How side-chain changes alter a minibinder's predicted fit to an SCP2 domain-containing protein

The target is an SCP2 domain-containing protein from Gammaproteobacteria, and the binder is a small helical minibinder.

Target sequence: MHGLFPYCNLTLAPDRQGFLMKFALVLLVLGWRLRWLAWRNTGFQKQLENRNVVMQWRTFAGKPARSFHFMPGKVVSKAGIHGKPTVTLNFKDAGYAFRTLQEAGKNQMAFMEGMQAGNIKIEGDPGQLMWFMTLMKFIMPGGKK
Starting binder sequence: NEEVRKLAESAFAPTMSRLVKELKRLKKNGGSDEEIERAFEMLFKTLFDFGEFLQELDEEDKKAQ

A model of the two together, with the target as the first chain:
């Protein structure tokens, strides 16, 4: 936690690279969502049992980047590149990454389609991506269909 | 379309700041799980709708002046 209002500083920064900022912000909000689910949602808590997964999100250019560490009862979100990720989702650019997250709430195959098109590269254990996709029903508002 | 983009981007930051402040208020003041769920829904919806609008403007700019 970066003091009392860390994300207010992020959201007020004037950056002409619109999708870099928006993808970074979506990942930040995703981190808040995951932490809250780990605290309050019993179904989500069950999915964290016996897990120790570090999922890295980034672009080919290296920024924006954020990692999520899934543990029993807890998810830790940190900006930047983690030293030892279990799995990395590497998107061709921030605009594509942003649209993939938007589409994933409606189409669970969005990540697979991006991988088949060469727009998403997976490094590490792809089984952990499959597991993460099962969490989407908790994460995205509006359900599965 | 550049002027429309700048107007839209100038409105995005205050809107997101308001939604983030509401989420923080609910978490600090013990808002119900349902209220916090709705606040997250609004945050994600605003992010994705605004990004889609900007992408549409970018495509129009590429076509012509």
């Amino acid at each position: 936690m970066h003091g009392l209002f860390p994300y207010c500083n992020l959201t007020l920064a004037p950056d002409r690279q619109g999708f870099l900022m928006k993808f970074a912000l979506v990942l930040l909000v995703l981190g808040w969502r995951l932490r809250w689910l780990a605290w309050r949602n019993t179904g989500f808590q069950k999915q964290l049992e016996n897990r120790n997964v570090v999922m890295q999100w980034r672009t080919f250019a290296g920024k924006p980047a954020r990692s999520f560490h899934f543990m029993p009862g807890k998810v830790v979100s940190k900006a930047g590149i983690h030293g030892k990720p279990t799995v990395t989702l590497n998107f061709k650019d921030a605009g594509y990454a942003f649209r993939t997250l938007q589409e994933a709430g409606k189409n669970q195959m969005a990540f697979m389609e991006g991988m088949q098109a060469g727009n998403i590269k997976i490094e590490g254990d792809p089984g952990q991506l499959m597991w993460f996709m099962t969490l989407m029903k908790f994460i995205m508002p509006g359900g599965k269909k | 379309n550049e002027e429309v983009r700048k107007l839209a981007e100038s409105a995005f930051a205050p809107t997101m700041s308001r939604l983030v402040k509401e989420l923080k208020r609910l978490k600090k003041n013990g808002g119900s799980d349902e209220e916090i769920e709705r606040a997250f829904e609004m945050l994600f919806k605003t992010l994705f709708d605004f990004g889609e609008f900007l992408q549409e403007l970018d495509e129009e700019d590429k076509k012509a002046q």

Every structure and every binding outcome described here was computed from models, not measured at the bench, so each effect on binding is a prediction.

The first trial made two mutations in the binder, K28H on helix 1 and L47F on helix 2. In silico, the double mutant's affinity was on par with that of the starting design, which stayed the working design. Residue 28 had no steady contact with the target as either lysine or histidine. Leu47 had rested against the target's Leu25, Val26 and Val29, whereas Phe47 reached Val26, Phe98, Leu101 and Gln102 as the whole binder shifted. Phe12 and Met16 lost their contacts with Leu25 in the process. A plausible reading is that one nonpolar surface was exchanged for another, with little net effect.

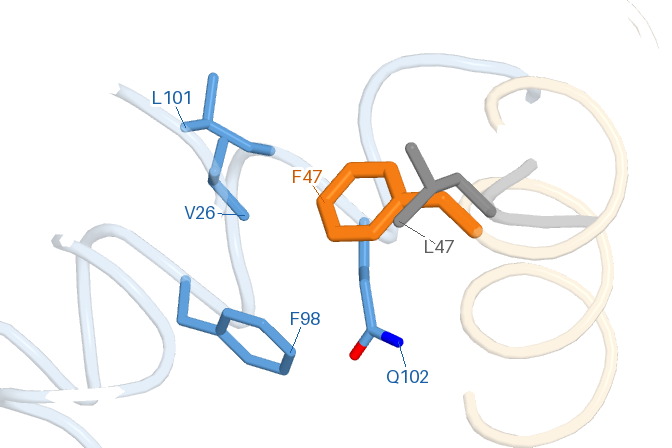
Close-up of L47F, with the old binder laid onto the new pose: the old side chain is gray, the new one orange, and the target's Val26, Phe98, Leu101 and Gln102 are blue. Only one of the repeated predictions is pictured each time, with dashes for its possible hydrogen bonds; only those that persist from model to model count as bonds in the text.

The second trial paired L47K with E52K, both on helix 2. Following these mutations, predicted binding to the target was sharply reduced, and the working design was kept. Before the change, Leu47 sat against the target's Leu25, Val26 and Val29, and Glu52 hydrogen-bonded to the target's Gln102. Afterwards the model could not place the binder reliably, so there are no new contacts to interpret. Lysine's positive charge probably suits the nonpolar surroundings of position 47 poorly, but the two mutations were never separated.

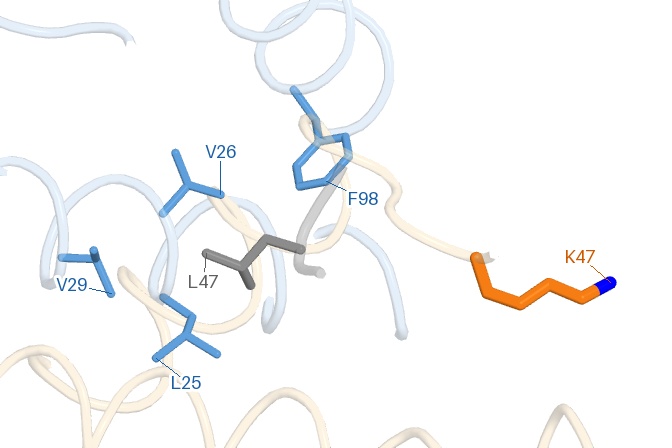
Close-up of L47K, with the variant laid onto the earlier design's pose, showing the target's Leu25, Val26, Val29 and Phe98.

The third trial combined M16F and K24F, both on helix 1. As long as the two are included, the binder is predicted to outbind the starting design, so both were carried forward into a new working design. Met16 had touched only the target's Leu25, while Phe16 touched Leu25 and Val29. Lys24 had no steady contact, but Phe24 lay against the target's Leu4 and Trp32. The likely reason is added nonpolar, aromatic surface facing nonpolar target residues, though the trial does not show how much each phenylalanine contributed.

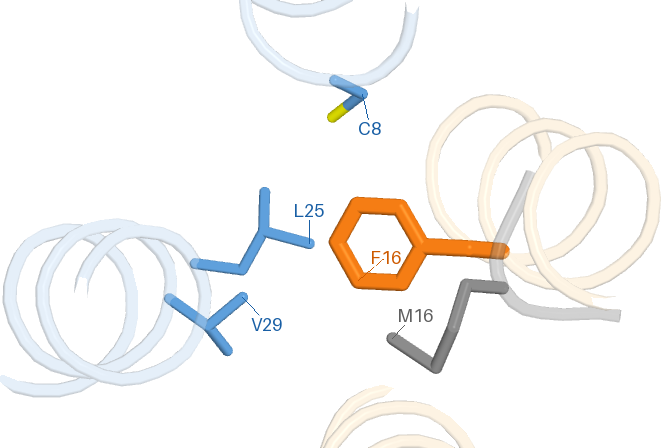
Close-up of M16F beside the target's Cys8, Leu25 and Val29.

The fourth trial tested F40H and L47I, both on helix 2. In silico, this variant's affinity declined relative to the working design, which was left unchanged. Phe40 had contacted the target's Trp32, Arg33, Trp36 and Pro141; His40 kept the first three but lost Pro141. Ile47 held on to Leu25 and Val26 and exchanged Val29 for Phe98. Histidine is smaller and more polar than phenylalanine, which may make it a weaker partner for this largely aromatic patch, but the pairing leaves the cause open.

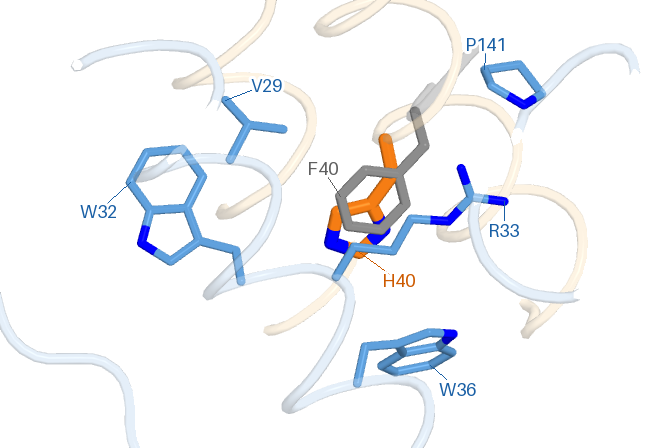
Close-up of F40H beside the target's Val29, Trp32, Arg33, Trp36 and Pro141.

The fifth trial kept Phe40 and joined E37D to L47I, again on helix 2. Following this pair of mutations, predicted binding was essentially unaltered, and the working design stayed as it was. Glu37 had formed a salt bridge with the target's Arg33, touched Pro141 and hydrogen-bonded to the backbone of Gly142. Asp37 kept only the salt bridge. Ile47 again met Leu25, Val26 and Phe98. Aspartate carries the same negative charge as glutamate on a shorter side chain, which may explain why the bond to Arg33 survived while the other contacts did not.

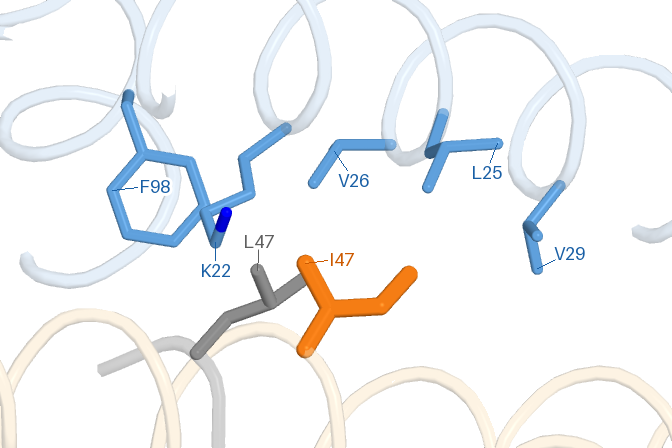
Close-up of L47I beside the target's Lys22, Leu25, Val26, Val29 and Phe98.

The sixth trial introduced F48L and D58F, both on helix 2. With this pair included, the binder is predicted to underperform the working design, so neither mutation was kept. Phe48 had contacted the target's Val26, Phe98, Leu101 and Gln102, and Leu48 lost Val26. Residue 58 had no steady contact before or after. The pose also shifted, and the binder's Gln55 let go of the target's Arg99. Leucine is smaller than phenylalanine and lacks its aromatic ring, so it may fill this site less well, although D58F could also have played a part.

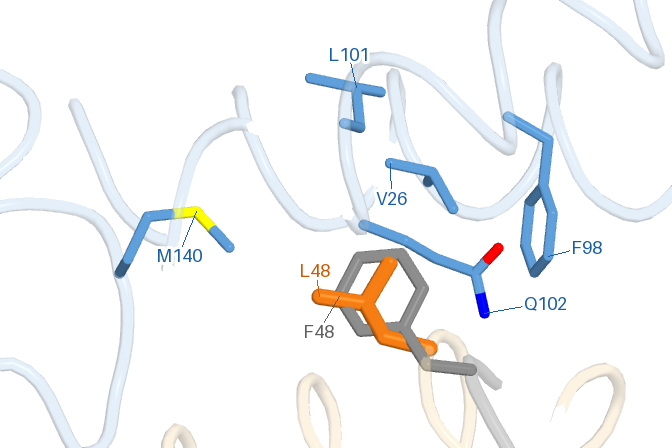
Close-up of F48L beside the target's Val26, Phe98, Leu101, Gln102 and Met140.

The seventh trial made R5D and V20L, both on helix 1. In silico, the affinity of this variant was lower than that of the working design, which remained in place. Binder residue 5 had no steady contact in either form. Val20 had touched the target's Phe5 and Trp32, while Leu20 kept only Trp32. The pose moved, and contacts made by Phe40, Glu41 and Gln55 on helix 2 were lost, although Glu52 gained a hydrogen bond to the target's Gln102. The slightly larger leucine may have fitted less well, but the contacts cannot separate its effect from that of R5D.

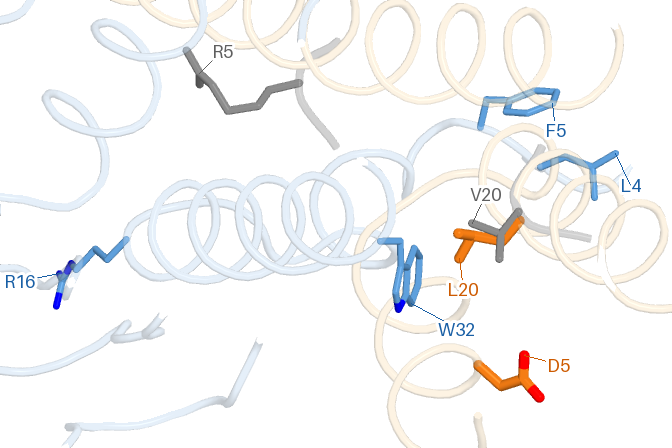
Close-up of V20L and R5D beside the target's Leu4, Phe5, Arg16 and Trp32.

The eighth trial placed F16R on helix 1 and F40L on helix 2. Following these mutations, predicted binding was reduced by a large margin, and the working design was retained. Phe16 had rested on the target's Leu25 and Val29, and Phe40 on Trp32, Arg33, Trp36 and Pro141. The model found no dependable placement for the variant. One likely contributor is the positive charge that arginine brings to a nonpolar spot; the loss of an aromatic ring at position 40 may be another.

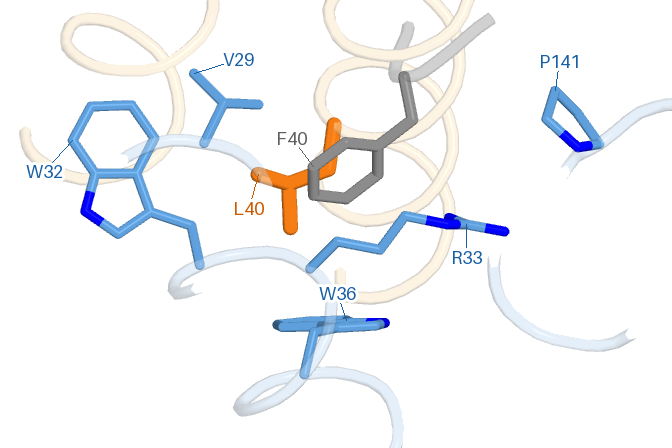
Close-up of F40L beside the target's Val29, Trp32, Arg33, Trp36 and Pro141.

The ninth trial combined E37W and F48L on helix 2. As long as both are present, the binder is expected to fall far short of the working design, which was not altered. Glu37 had linked to the target's Arg33 by a salt bridge, and Phe48 had covered Val26, Phe98, Leu101 and Gln102. No reliable pose emerged for the variant. Tryptophan has no negative charge with which to pair with Arg33, a probable cost, but F48L was present too and the two effects cannot be divided.

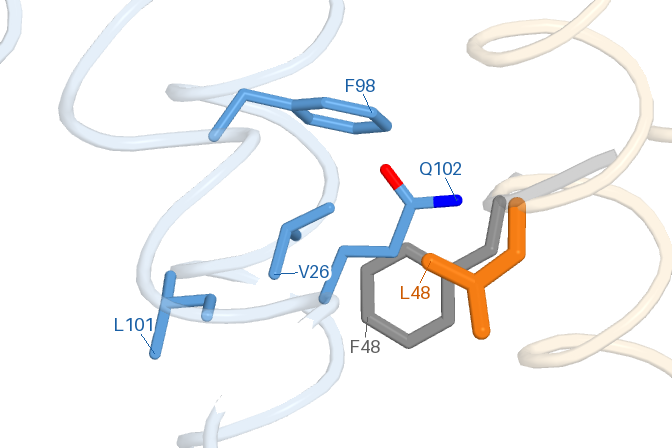
Close-up of F48L, with the variant laid onto the earlier design's pose, showing the target's Val26, Phe98, Leu101 and Gln102.

The tenth trial returned position 16 to its original residue with F16M, on helix 1, and added D33V, on helix 2. In silico, the variant's affinity was worse than the working design's, so Phe16 and Asp33 both stayed. Met16 touched Leu25 but no longer Val29. Val33 still lay against the target's Trp36, but the salt bridge between Asp33 and the target's Arg40 was gone. Valine is uncharged and cannot replace that bond, which probably contributed to the decline alongside the smaller contact at position 16.

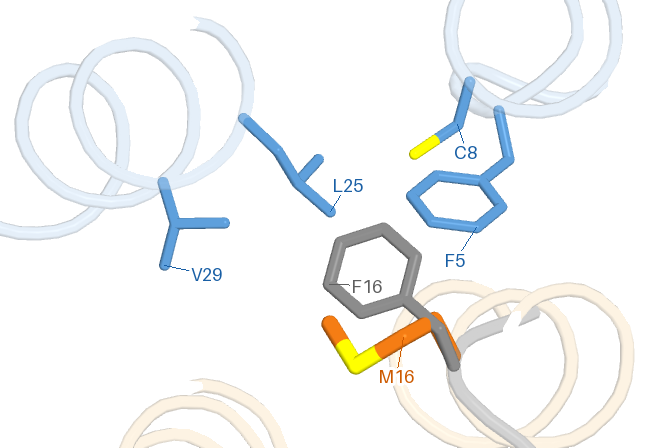
Close-up of F16M beside the target's Phe5, Cys8, Leu25 and Val29.

The eleventh trial brought in K21F on helix 1 and F44A on helix 2. Following the two changes, predicted binding was greatly reduced, and the working design carried on. Lys21 had touched the target's Met1, and Phe44 had sat against Val29, Arg33 and Pro141. The variant had no trustworthy modelled pose. Alanine is far smaller than phenylalanine, so much of the contact at position 44 was probably lost, though K21F may share the blame.

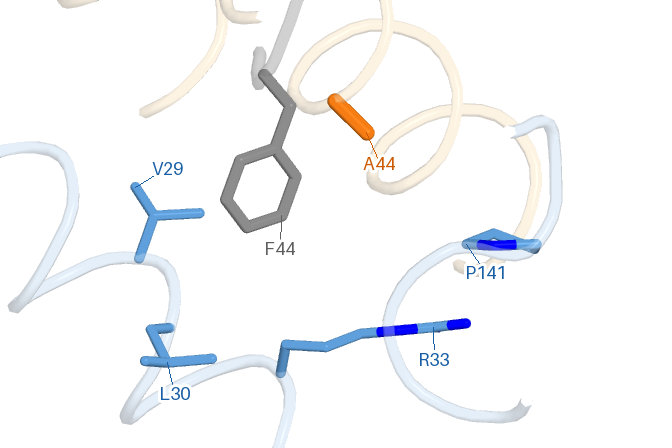
Close-up of F44A beside the target's Val29, Leu30, Arg33 and Pro141.

The twelfth trial tested E2K on helix 1 and I36P on helix 2. With these mutations included, the binder is predicted to underperform the working design badly, and neither was adopted. Residue 2 had no steady contact in either form. Both Ile36 and Pro36 touched the target's Trp36, so that contact does not explain the result. Proline, however, tends to disrupt helices, and this may be why Asp33, Glu41 and Phe50, all on the same helix, each lost a contact with the target.

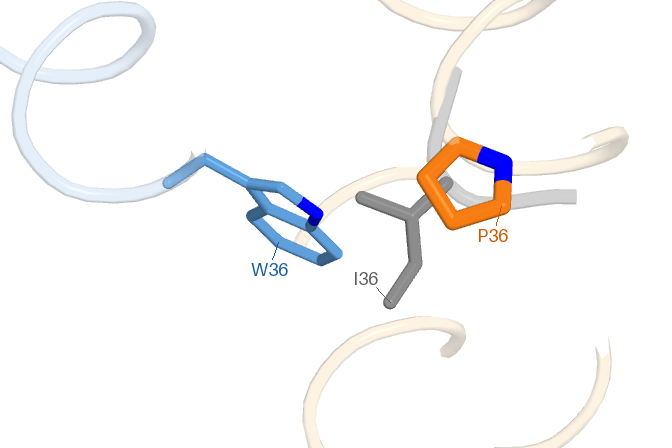
Close-up of I36P beside the target's Trp36.

The thirteenth trial paired E2P on helix 1 with F44D on helix 2. In silico, affinity fell steeply relative to the working design, which was kept. Glu2 had no steady contact to lose, whereas Phe44 had rested on the target's Val29, Arg33 and Pro141. Again the model offered no pose worth interpreting. Aspartate is small and charged, so it probably suits the nonpolar part of this site poorly, even with Arg33 nearby.

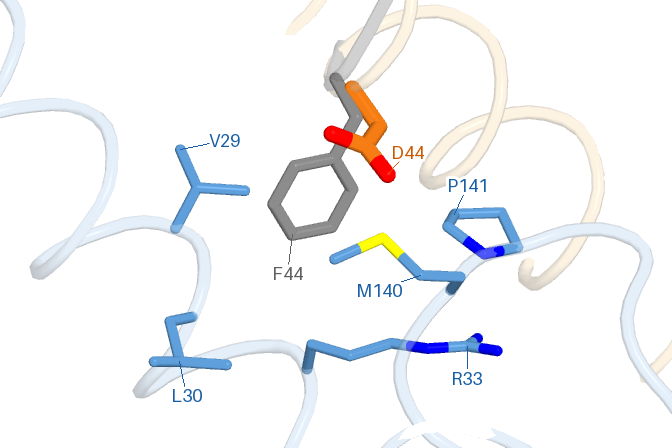
Close-up of F44D, with the variant laid onto the earlier design's pose, showing the target's Val29, Leu30, Arg33, Met140 and Pro141.

The fourteenth trial made S17T on helix 1 and D33E on helix 2. Following these mutations, predicted binding was reduced, and the working design did not change. Residue 17 had no steady contact before or after. Asp33 had touched the target's Trp36 and formed a salt bridge with Arg40; Glu33 had only marginal contact with either. Glutamate has the same charge but a longer side chain, so length may matter here. New contacts from Glu52, Leu54 and Gln55 did not make up the difference.

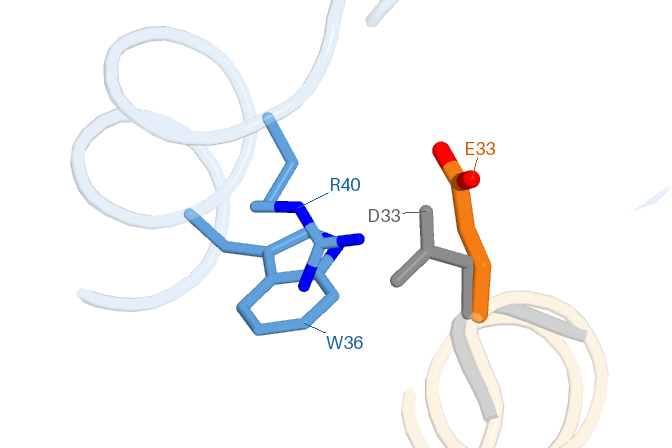
Close-up of D33E beside the target's Trp36 and Arg40.

The fifteenth trial joined K27I on helix 1 to L47I on helix 2. As long as both are included, the binder is predicted to outbind the previous working design, so both were carried forward. Ile47 kept the target's Leu25 and Val26 and gained Phe98 in place of Val29, as in earlier trials. Residue 27 showed no steady contact in either form, and Gln55 lost Arg99. The contacts therefore do not account clearly for the gain. In the starting design, Lys27 lay near the target's like-charged Arg35, so removing that charge may have helped.

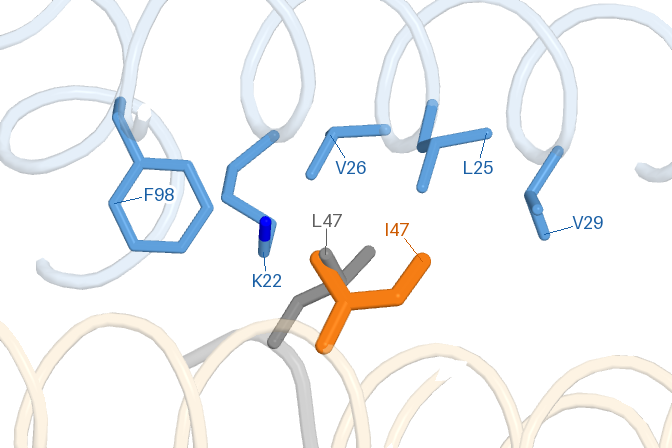
Close-up of L47I beside the target's Lys22, Leu25, Val26, Val29 and Phe98.

The sixteenth trial introduced E52D and L54E, both on helix 2. In silico, the variant's affinity improved over the working design, and both mutations were carried forward. Glu52 had made only fleeting contact with the target's Gln102, but Asp52 hydrogen-bonded to it. Leu54 had hardly met the target's Lys22, while Glu54 formed a salt bridge with it. Gln55 also gained a hydrogen bond to Arg99. The pairing of opposite charges at position 54 is a likely source of the gain, though E52D was not tested apart from it.

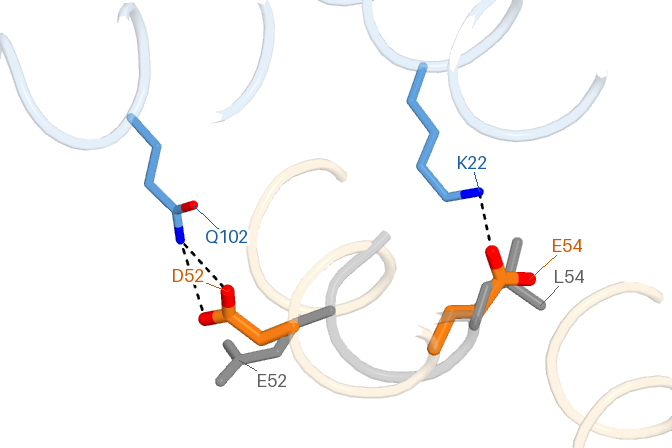
Close-up of L54E and E52D beside the target's Lys22 and Gln102.

The seventeenth trial combined E37D and F40H on helix 2. Following these mutations, predicted binding was heavily reduced, and the working design stood. Asp37 hydrogen-bonded to the target's Trp36 but lost the salt bridge that Glu37 had made with Arg33. His40 kept Arg33 and Trp36 but lost Val29, Trp32 and Pro141. Losing a charge pair and much of an aromatic contact together may explain the size of the drop.

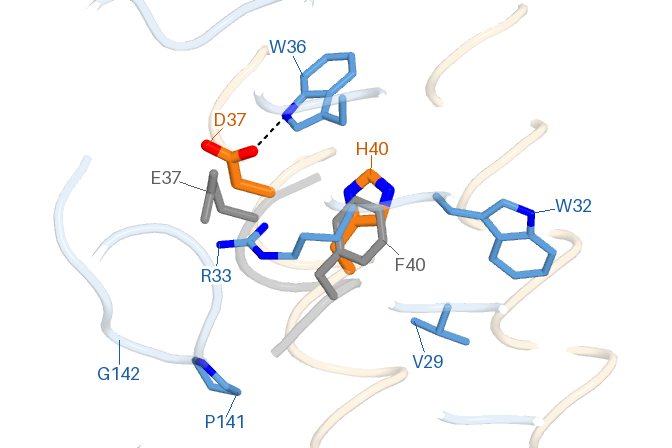
Close-up of F40H and E37D beside the target's Val29, Trp32, Arg33, Trp36, Pro141 and Gly142.

The overall best was therefore the working design that came out of the sixteenth trial, carrying M16F, K24F, K27I, L47I, E52D and L54E. It is predicted to bind far better than the starting design, with a confidently modelled interface.

Final binder sequence: NEEVRKLAESAFAPTFSRLVKELFRLIKNGGSDEEIERAFEMLFKTIFDFGDFEQELDEEDKKAQ

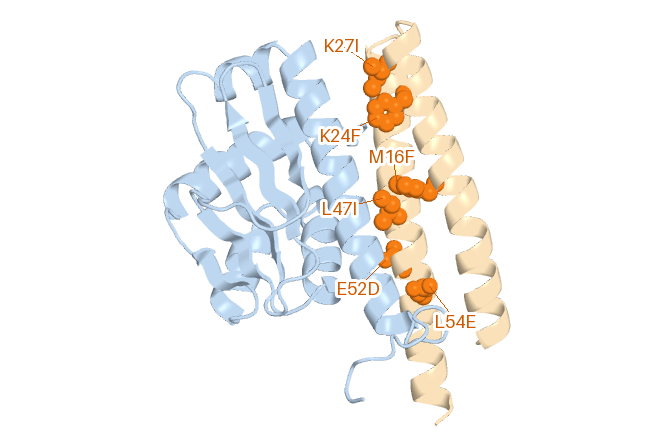
The whole final complex, with the target pale blue, the binder pale orange, and the side chains that differ from the start shown as orange spheres.

What this target wants, according to the predictions, is a nonpolar, largely aromatic face framed by well-placed negative charges. On helix 2, phenylalanine is favored at positions 40, 44 and 48, where it covers target residues such as Val29, Trp32, Trp36, Pro141 and Phe98. Every smaller or more polar replacement tried there came with a predicted loss, although always beside a second mutation. Position 47 favors a nonpolar side chain: leucine, isoleucine and phenylalanine were all tolerated in some setting, while lysine appeared in a variant that fared far worse.

On helix 1, phenylalanine is favored at position 16, against Leu25 and Val29, and probably at position 24, against Trp32. Valine at position 20 looks preferable to leucine, and isoleucine at position 27 to lysine, but both rest on single paired trials.

The acidic residues work against the target's positive charges. Asp33 pairs with Arg40, and neither valine nor the longer glutamate matched it. Glu37 pairs with Arg33; aspartate there was tolerated once but also appeared in a much weaker variant. Glu54 pairs with Lys22, and Asp52 bonds to Gln102.

The predictions advise against placing positive charge at positions 16 or 47, shrinking the phenylalanines of helix 2, or putting proline at position 36, within that helix. Because the mutations were always made in pairs, each of these lessons is best treated as a strong hint to be tested one change at a time.